Designing a minibinder against an SCP2 domain-containing protein

The target is an SCP2 domain-containing protein from Wenzhouxiangella marina.

Target sequence: MPSHFHPDKIRDINATVRYVITGQGVWNITVSGGRVIVDQSDRPADATITMSAEDFMGLQSGTLNPMTAFMAGRVAIQGDLDTVLRFQSVFGQ

Starting binder sequence: SEAHRVKELLREFIERLKREGKTAEEVLRALERELERLIEEYERRGDERSKRVVRGLRKALFIVRAVEGARSPDDVFPVLMVLV

Computed backbone of the complex, before any changes:
């Protein structure tokens, strides 16, 4: 079994990841208390993930592999990498 | 794969509601109902491909129920696409 969605573990996360999709917008996604809060305010985040709109669409359609994009420098991660990994561990595939 | 299938279904559904002028809250409620319907449909099929789709649909449903702070349909789409 590859990765699984782990909803019971979402309550252990208290962090904000900022998604910068160049050409489309900027969104903060906060996971806290088992809730997912979206906003676009200019505020601190624990980590920031930056990518082009084209690469974002490729990732969501499956035509771009996430590891390939990261290794090629097409997805930039700044800040707390552990927070990004925690998001992945709960929400993975 | 199942993630791609679920994301395509969500994308098409959200775009339709956006064209109809729905608010973010209306989109989230409609998504919740549609996801529940799709889960029931795919569970009845019972094959392995359908079971994988159901896992993705259940993840999407959880996120849709948990999301707060969306101000427009444009806020709903990114959350689902990056987390699902």
């Amino acid at each position: 079994m590859p990765s699984h969605f782990h909803p019971d573990k979402i309550r252990d996360i208290n962090a904000t990841v900022r998604y910068v999709i160049t050409g489309q917008g900027v969104w903060n996604i906060t996971v806290s208390g088992g809730r997912v809060i979206v906003d676009q305010s200019d505020r601190p985040a624990d980590a920031t993930i930056t990518m082009s709109a084209e690469d974002f669409m490729g990732l969501q359609s499956g035509t771009l592999n996430p590891m390939t994009a990261f290794m090629a420098g097409r997805v930039a991660i700044q800040g707390d990498l552990d927070t990004v990994l925690r998001f992945q561990s709960v929400f993975g595939q | 794969s199942e993630a791609h299938r679920v994301k395509e279904l969500l994308r098409e559904f959200i775009e339709r509601l956006k064209r109809e002028g729905k608010t973010a809250e209306e989109v989230l409620r409609a998504l919740e109902r549609e996801l529940e319907r799709l889960i029931e449909e795919y569970e009845r099929r019972g094959d392995e491909r359908s079971k994988r789709v159901v896992r993705g649909l259940r993840k999407a449903l959880f996120i849709v129920r948990a999301v707060e702070g969306a101000r427009s349909p444009d806020d709903v789409f990114p959350v689902l696409m990056v987390l699902v």

All structures and binding effects described here come from computational prediction, not from laboratory measurement.

The first step, V82->K in the binder's fourth helix, is predicted to strongly disfavor binding. The valine rests against the target's Y19 and F56, whereas the lysine variant cannot be placed reliably on the target. Lysine probably pays a high price for bringing its charge out of water and up against these aromatic rings. The starting design remains the running best.

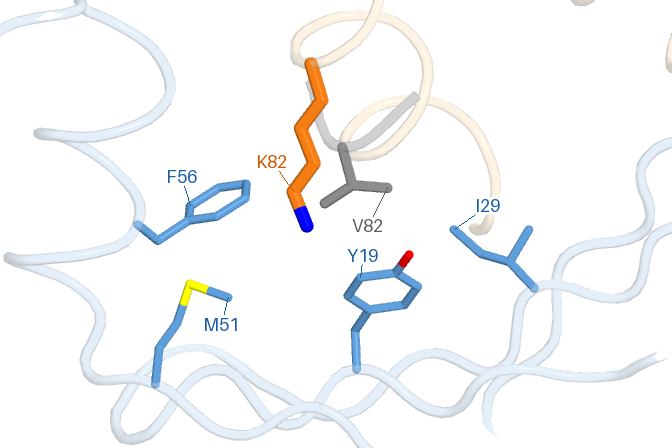
V82->K laid onto the earlier pose near the target's Y19, I29, M51 and F56, with the old side chain gray, the new one orange and target residues blue. In every panel, a dashed line is a polar contact in that particular model; the text counts only contacts that most of the models share.

With E68->F, the modelled complex seems far more loosely bound. E68 lies in a binder loop, where its side chain leans on the target's R35 and forms a salt bridge with it, while its backbone hydrogen-bonds to the target's V36 and V38. Phenylalanine cannot supply that charge pairing, which may be why no dependable binding arrangement emerges. The mutation is dropped.

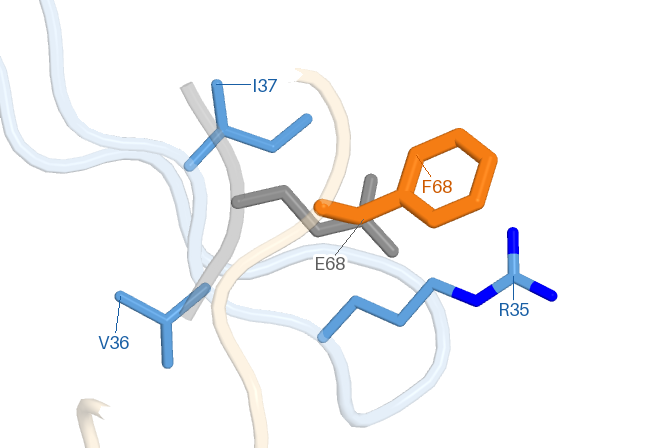
E68->F beside the target's R35, V36 and I37.

Following E68->L/L83->Y, the binder is predicted to bind much more weakly. Leucine also removes the charge facing the target's R35, and tyrosine puts a larger, partly polar ring where the binder's L83 meets the target's F91. The variant's position is uncertain and either mutation could be responsible, so neither is kept.

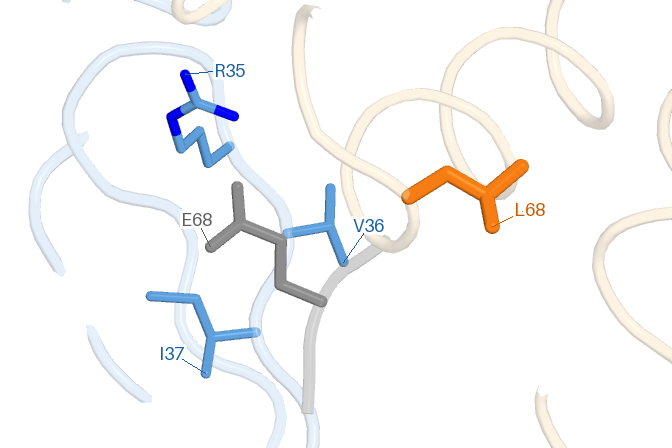
E68->L laid onto the earlier pose near the target's R35, V36 and I37.

After G69->V, the complex shows severely impaired binding in the prediction. The binder's G69 only grazes the target's V38, so lost contact hardly explains why the variant finds no convincing fit. Glycine can adopt backbone angles that other residues resist, and the loop may need that freedom right beside E68. The glycine stays.

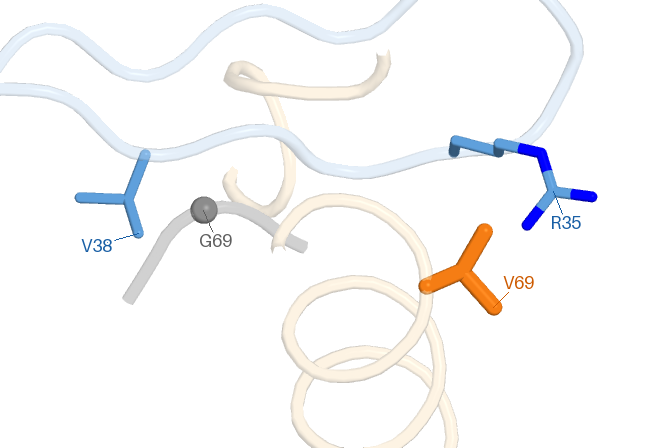
G69->V laid onto the earlier pose near the target's R35 and V38.

The pair K7->Q/A70->G is computed to weigh heavily against binding. K7, in the binder's first helix, lies against the target's Q60, and the loop residue A70 just brushes the target's V38. Glutamine removes a charge and glycine may loosen the loop, but with no trustworthy model of the complex, their effects cannot be separated. Both are discarded.

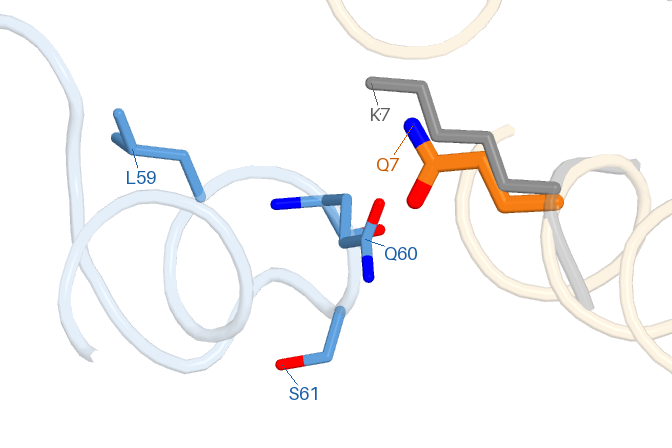
K7->Q laid onto the earlier pose near the target's L59, Q60 and S61.

With V67->Y, the predicted complex seems much less tightly bound. The binder's V67 makes a compact hydrophobic contact with the target's V36, between residues that hydrogen-bond to that same strand. The variant has no well-defined placement, perhaps because a tyrosine ring crowds this close approach of the two backbones. Valine is retained.

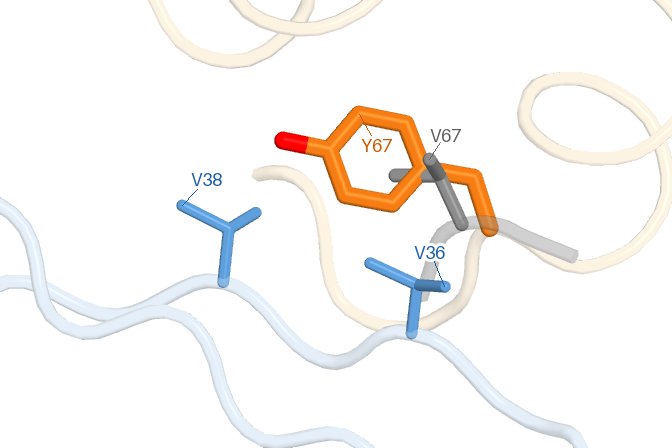
V67->Y laid onto the earlier pose near the target's V36 and V38.

Following V79->F/M81->W, the binder is expected to hold the target far more weakly. In its fourth helix, V79 touches the target's I29 and V38, and M81 touches the target's F56 and Q60. Both replacements are hydrophobic, yet no credible complex forms. One or both rings may be too bulky for their sites, and the running best is unchanged.

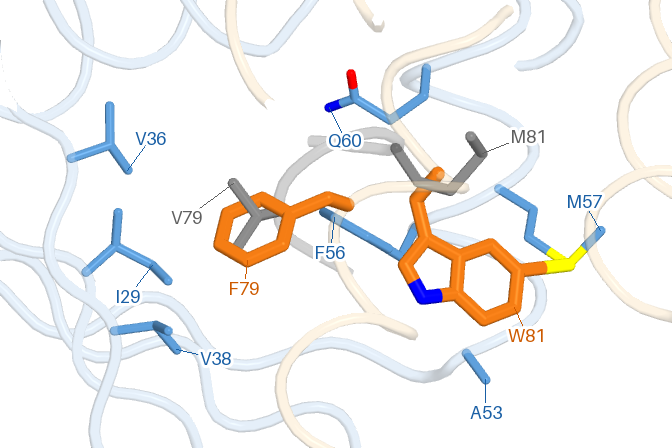
V79->F/M81->W among the target's I29, V36, V38, F56 and Q60.

After H4->K/G69->D, the complex shows a large loss of predicted binding and no settled geometry. Lysine replaces the binder histidine that sits against the target's S61, and aspartate replaces the loop glycine. The result fits the idea that the loop needs G69, though the lysine could contribute too. Neither is carried forward.

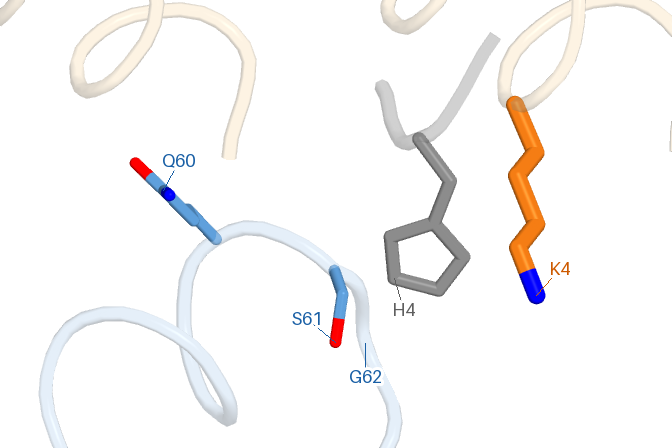
H4->K laid onto the earlier pose near the target's Q60, S61 and G62.

F62->Y, in the binder's third helix, has a roughly neutral predicted influence on binding. Tyrosine preserves the ring's contacts with the target's F5, P7 and I10 and adds a hydrogen bond to the backbone of the target's G34. The binder's P78 and V84 gain contact with the target's V38 and L59, respectively, while its A66 stops pressing on the target's V36. Gains and losses may cancel, and the running best keeps phenylalanine.

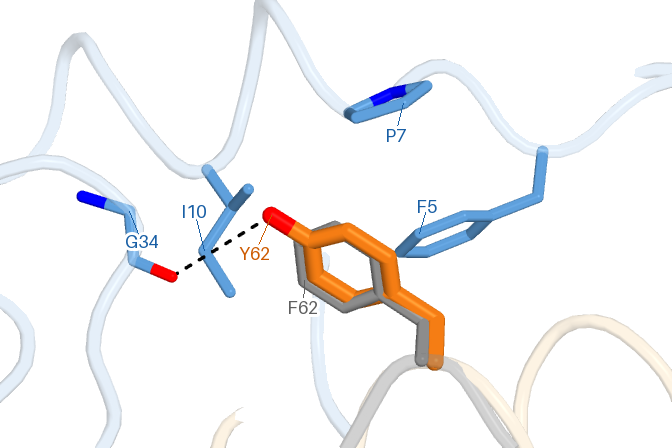
F62->Y beside the target's F5, P7, I10 and G34.

With K7->E, the modelled complex seems far looser, and the binder's location becomes uncertain. This time binder position 7 changes alone, so the loss belongs to it. Its partner on the target, Q60, is uncharged, which leaves the size of the effect largely unexplained, although lysine's reach or positive charge may matter. The lysine stays.

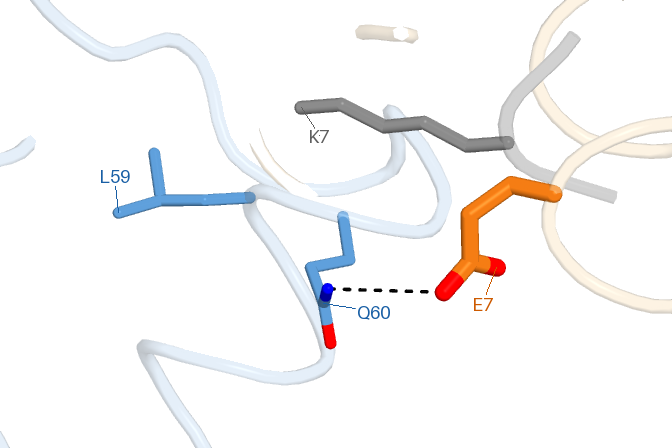
K7->E near the target's L59 and Q60.

Following A66->V, the binder is predicted to bind much more weakly. A66 ends the binder's third helix, touching the target's V36 and sharing a backbone hydrogen bond with it. The variant cannot be positioned with confidence. Valine branches right next to the backbone, which suits helices poorly and may disturb that bond, so it is set aside.

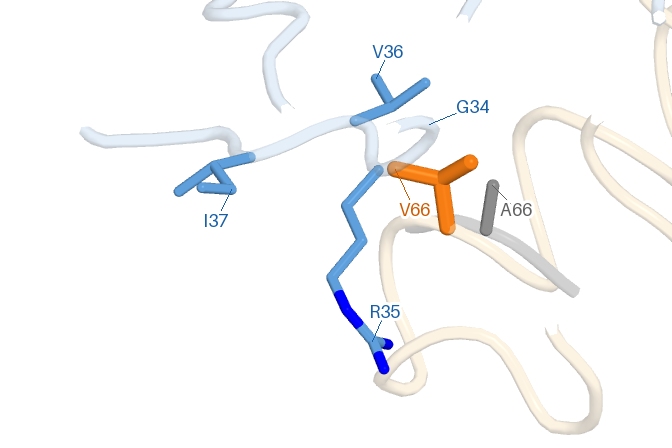
A66->V laid onto the earlier pose near the target's G34, R35, V36 and I37.

After A66->R, the complex shows improved predicted binding. Arginine keeps the backbone bond to the target's V36 but gives up alanine's packing there. Elsewhere, the binder's R11 now touches the target's Q60 and hydrogen-bonds to its backbone, and the backbone of the binder's D74 bonds to the target's W27. The benefit therefore looks indirect. Arginine is larger than valine but unbranched near the backbone, suggesting that shape matters more than size here. This variant becomes the running best.

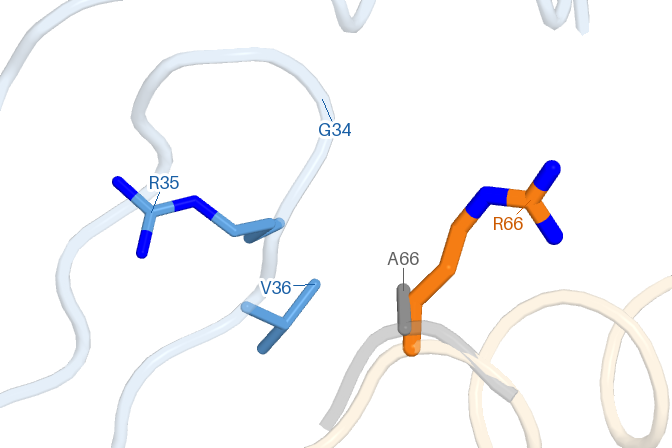
A66->R beside the target's G34, R35 and V36.

The pair R29->E/M81->L is predicted to favor binding. Position 29, in the binder's second helix, has no lasting target contact with either residue. In the running best, the binder's M81 now lies against the target's Y19, I29 and F91, and leucine keeps those partners. The binder's P78 gains contact with the target's V38, while its H4 lets go of the target's S61. A less flexible hydrophobic side chain or the altered surface charge could help, but neither is tested alone. Both join R66 in the running best.

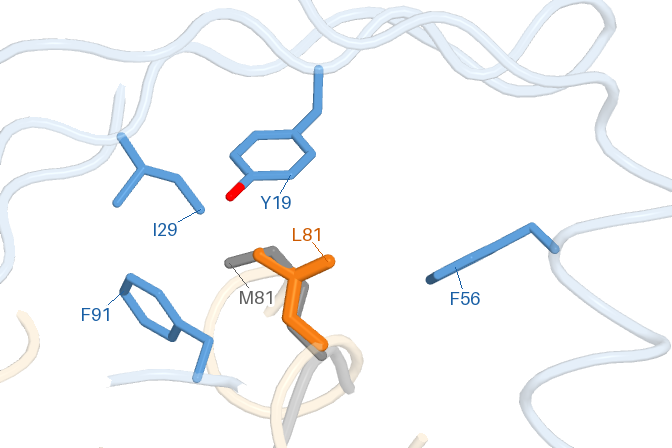
M81->L among the target's Y19, I29, F56 and F91.

With E68->D, the computed complex seems much more loosely bound. Aspartate keeps the negative charge but is one carbon shorter. The packing and salt bridge with the target's R35 disappear, as does the backbone bond to its V38, leaving the bond to V36. The binder's D75 also loses a hydrogen bond to the target's Q40, and its L81 parts from the target's I29. Reach apparently matters along with charge, and glutamate stays.

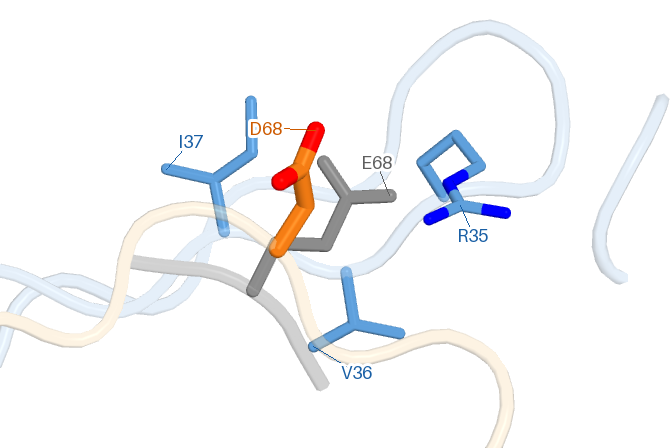
E68->D beside the target's R35, V36 and I37.

Following E68->G/V82->N, the binder is expected to bind far more weakly. Glycine retains the backbone bond to the target's V36 but loses its R35 and V38. Asparagine trades the valine's packing, currently on the target's F91, for a backbone hydrogen bond to that residue. The binder's R11 moves from the target's Q60 to M57, and its H4 regains the target's S61, while its V67 leaves the target's V36. Both positions have been sensitive before, so either could explain the loss. Neither mutation is kept.

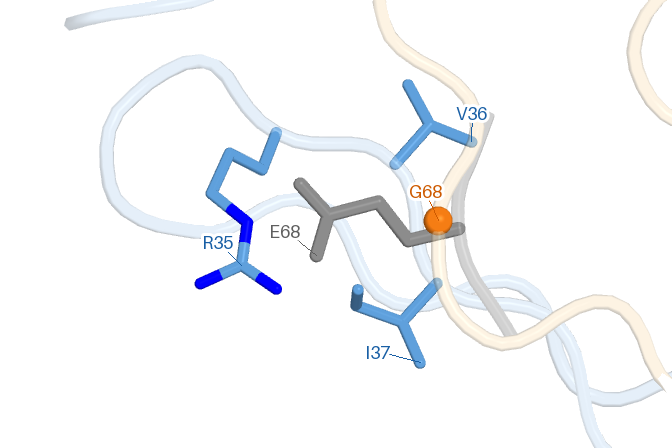
E68->G beside the target's R35, V36 and I37.

After P78->F, the complex shows better predicted binding. The proline in the binder's fourth helix touches the target's I29, V36 and V38. With phenylalanine the binder shifts, and the ring settles among the target's Y19, I21, W27, I29 and F56, probably filling a hydrophobic hollow that proline cannot. The binder's K7 takes over from R11 at the target's Q60, its H4 returns to the target's S61, and its K59 switches a hydrogen bond from the backbone of the target's G92 to that of F91. F78 joins the running best.

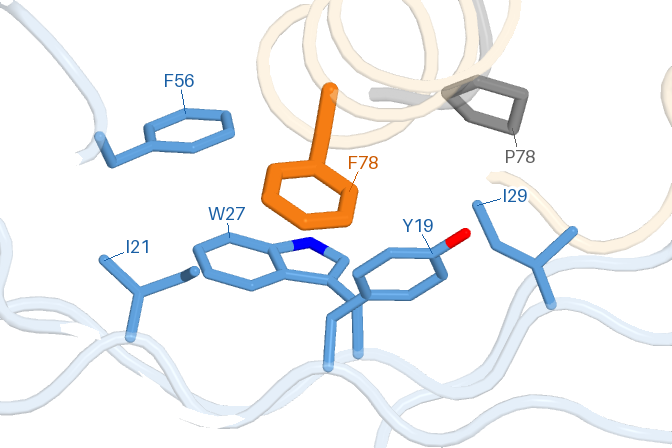
P78->F among the target's Y19, I21, W27, I29 and F56, with the old binder laid onto the new pose.

The pair H4->Q/R5->E, in the binder's first helix, makes little difference to predicted binding. Glutamine keeps histidine's contact with the target's S61 but not with its G62, and position 5 has no persistent target contact either way. The backbone of the binder's L83 gains a hydrogen bond to the target's Q93, while its K59 stops packing against the target's F91. These small exchanges seem to balance, and the running best stands.

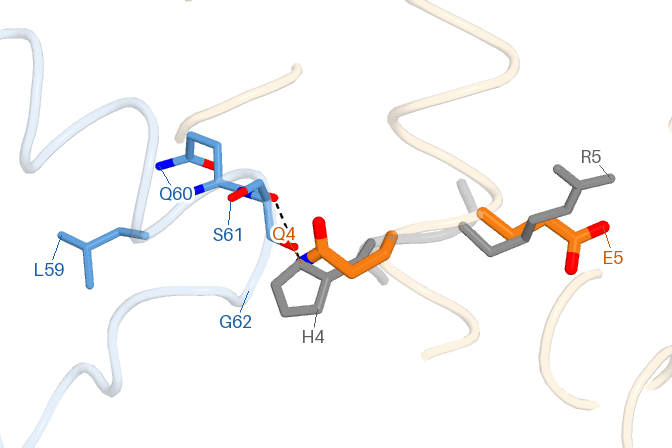
H4->Q/R5->E near the target's L59, Q60, S61 and G62.

The best design overall carries R29->E/A66->R/P78->F/M81->L. It is predicted to bind far better than the starting design, with a confidently modelled interface.

Final binder sequence: SEAHRVKELLREFIERLKREGKTAEEVLEALERELERLIEEYERRGDERSKRVVRGLRKALFIVRRVEGARSPDDVFFVLLVLV

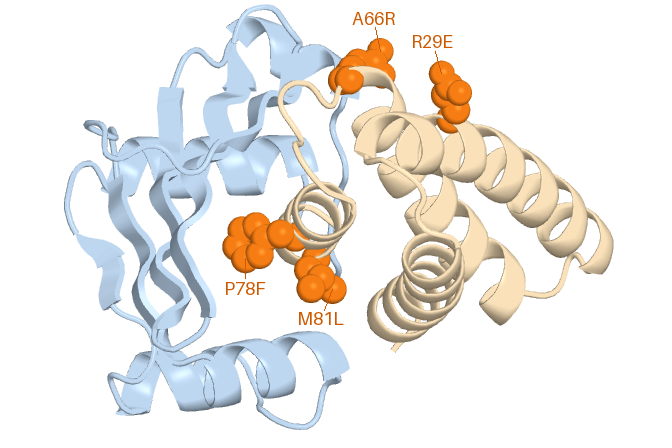
The final complex, with the target pale blue, the binder pale orange and the side chains that differ from the start as orange spheres.

For this target, the predictions favor a hydrophobic fourth helix in the binder. It has an aromatic ring at 78 among the target's Y19, I21, W27, I29 and F56, supported by the aliphatic V79, L81, V82 and L83. Charge at 82 and paired large rings at 79 and 81 are disfavored. In the third helix, phenylalanine or tyrosine at 62 covers the target's F5, P7 and I10, while the binder's K59 and I63 meet the target's F91.

The predictions also favor close backbone pairing between binder positions 66 and 68 and the target strand carrying V36 and V38. Glutamate at 68 has the charge and length to engage the target's R35, and every variant replacing it fares far worse. Around it, the binder does best with arginine at 66, valine at 67 and glycine at 69, while valine at 66 or 69 and tyrosine at 67 are best avoided. In the first helix, the predictions prefer lysine to glutamate at 7, facing the target's Q60, and leave some latitude at 4 and 5.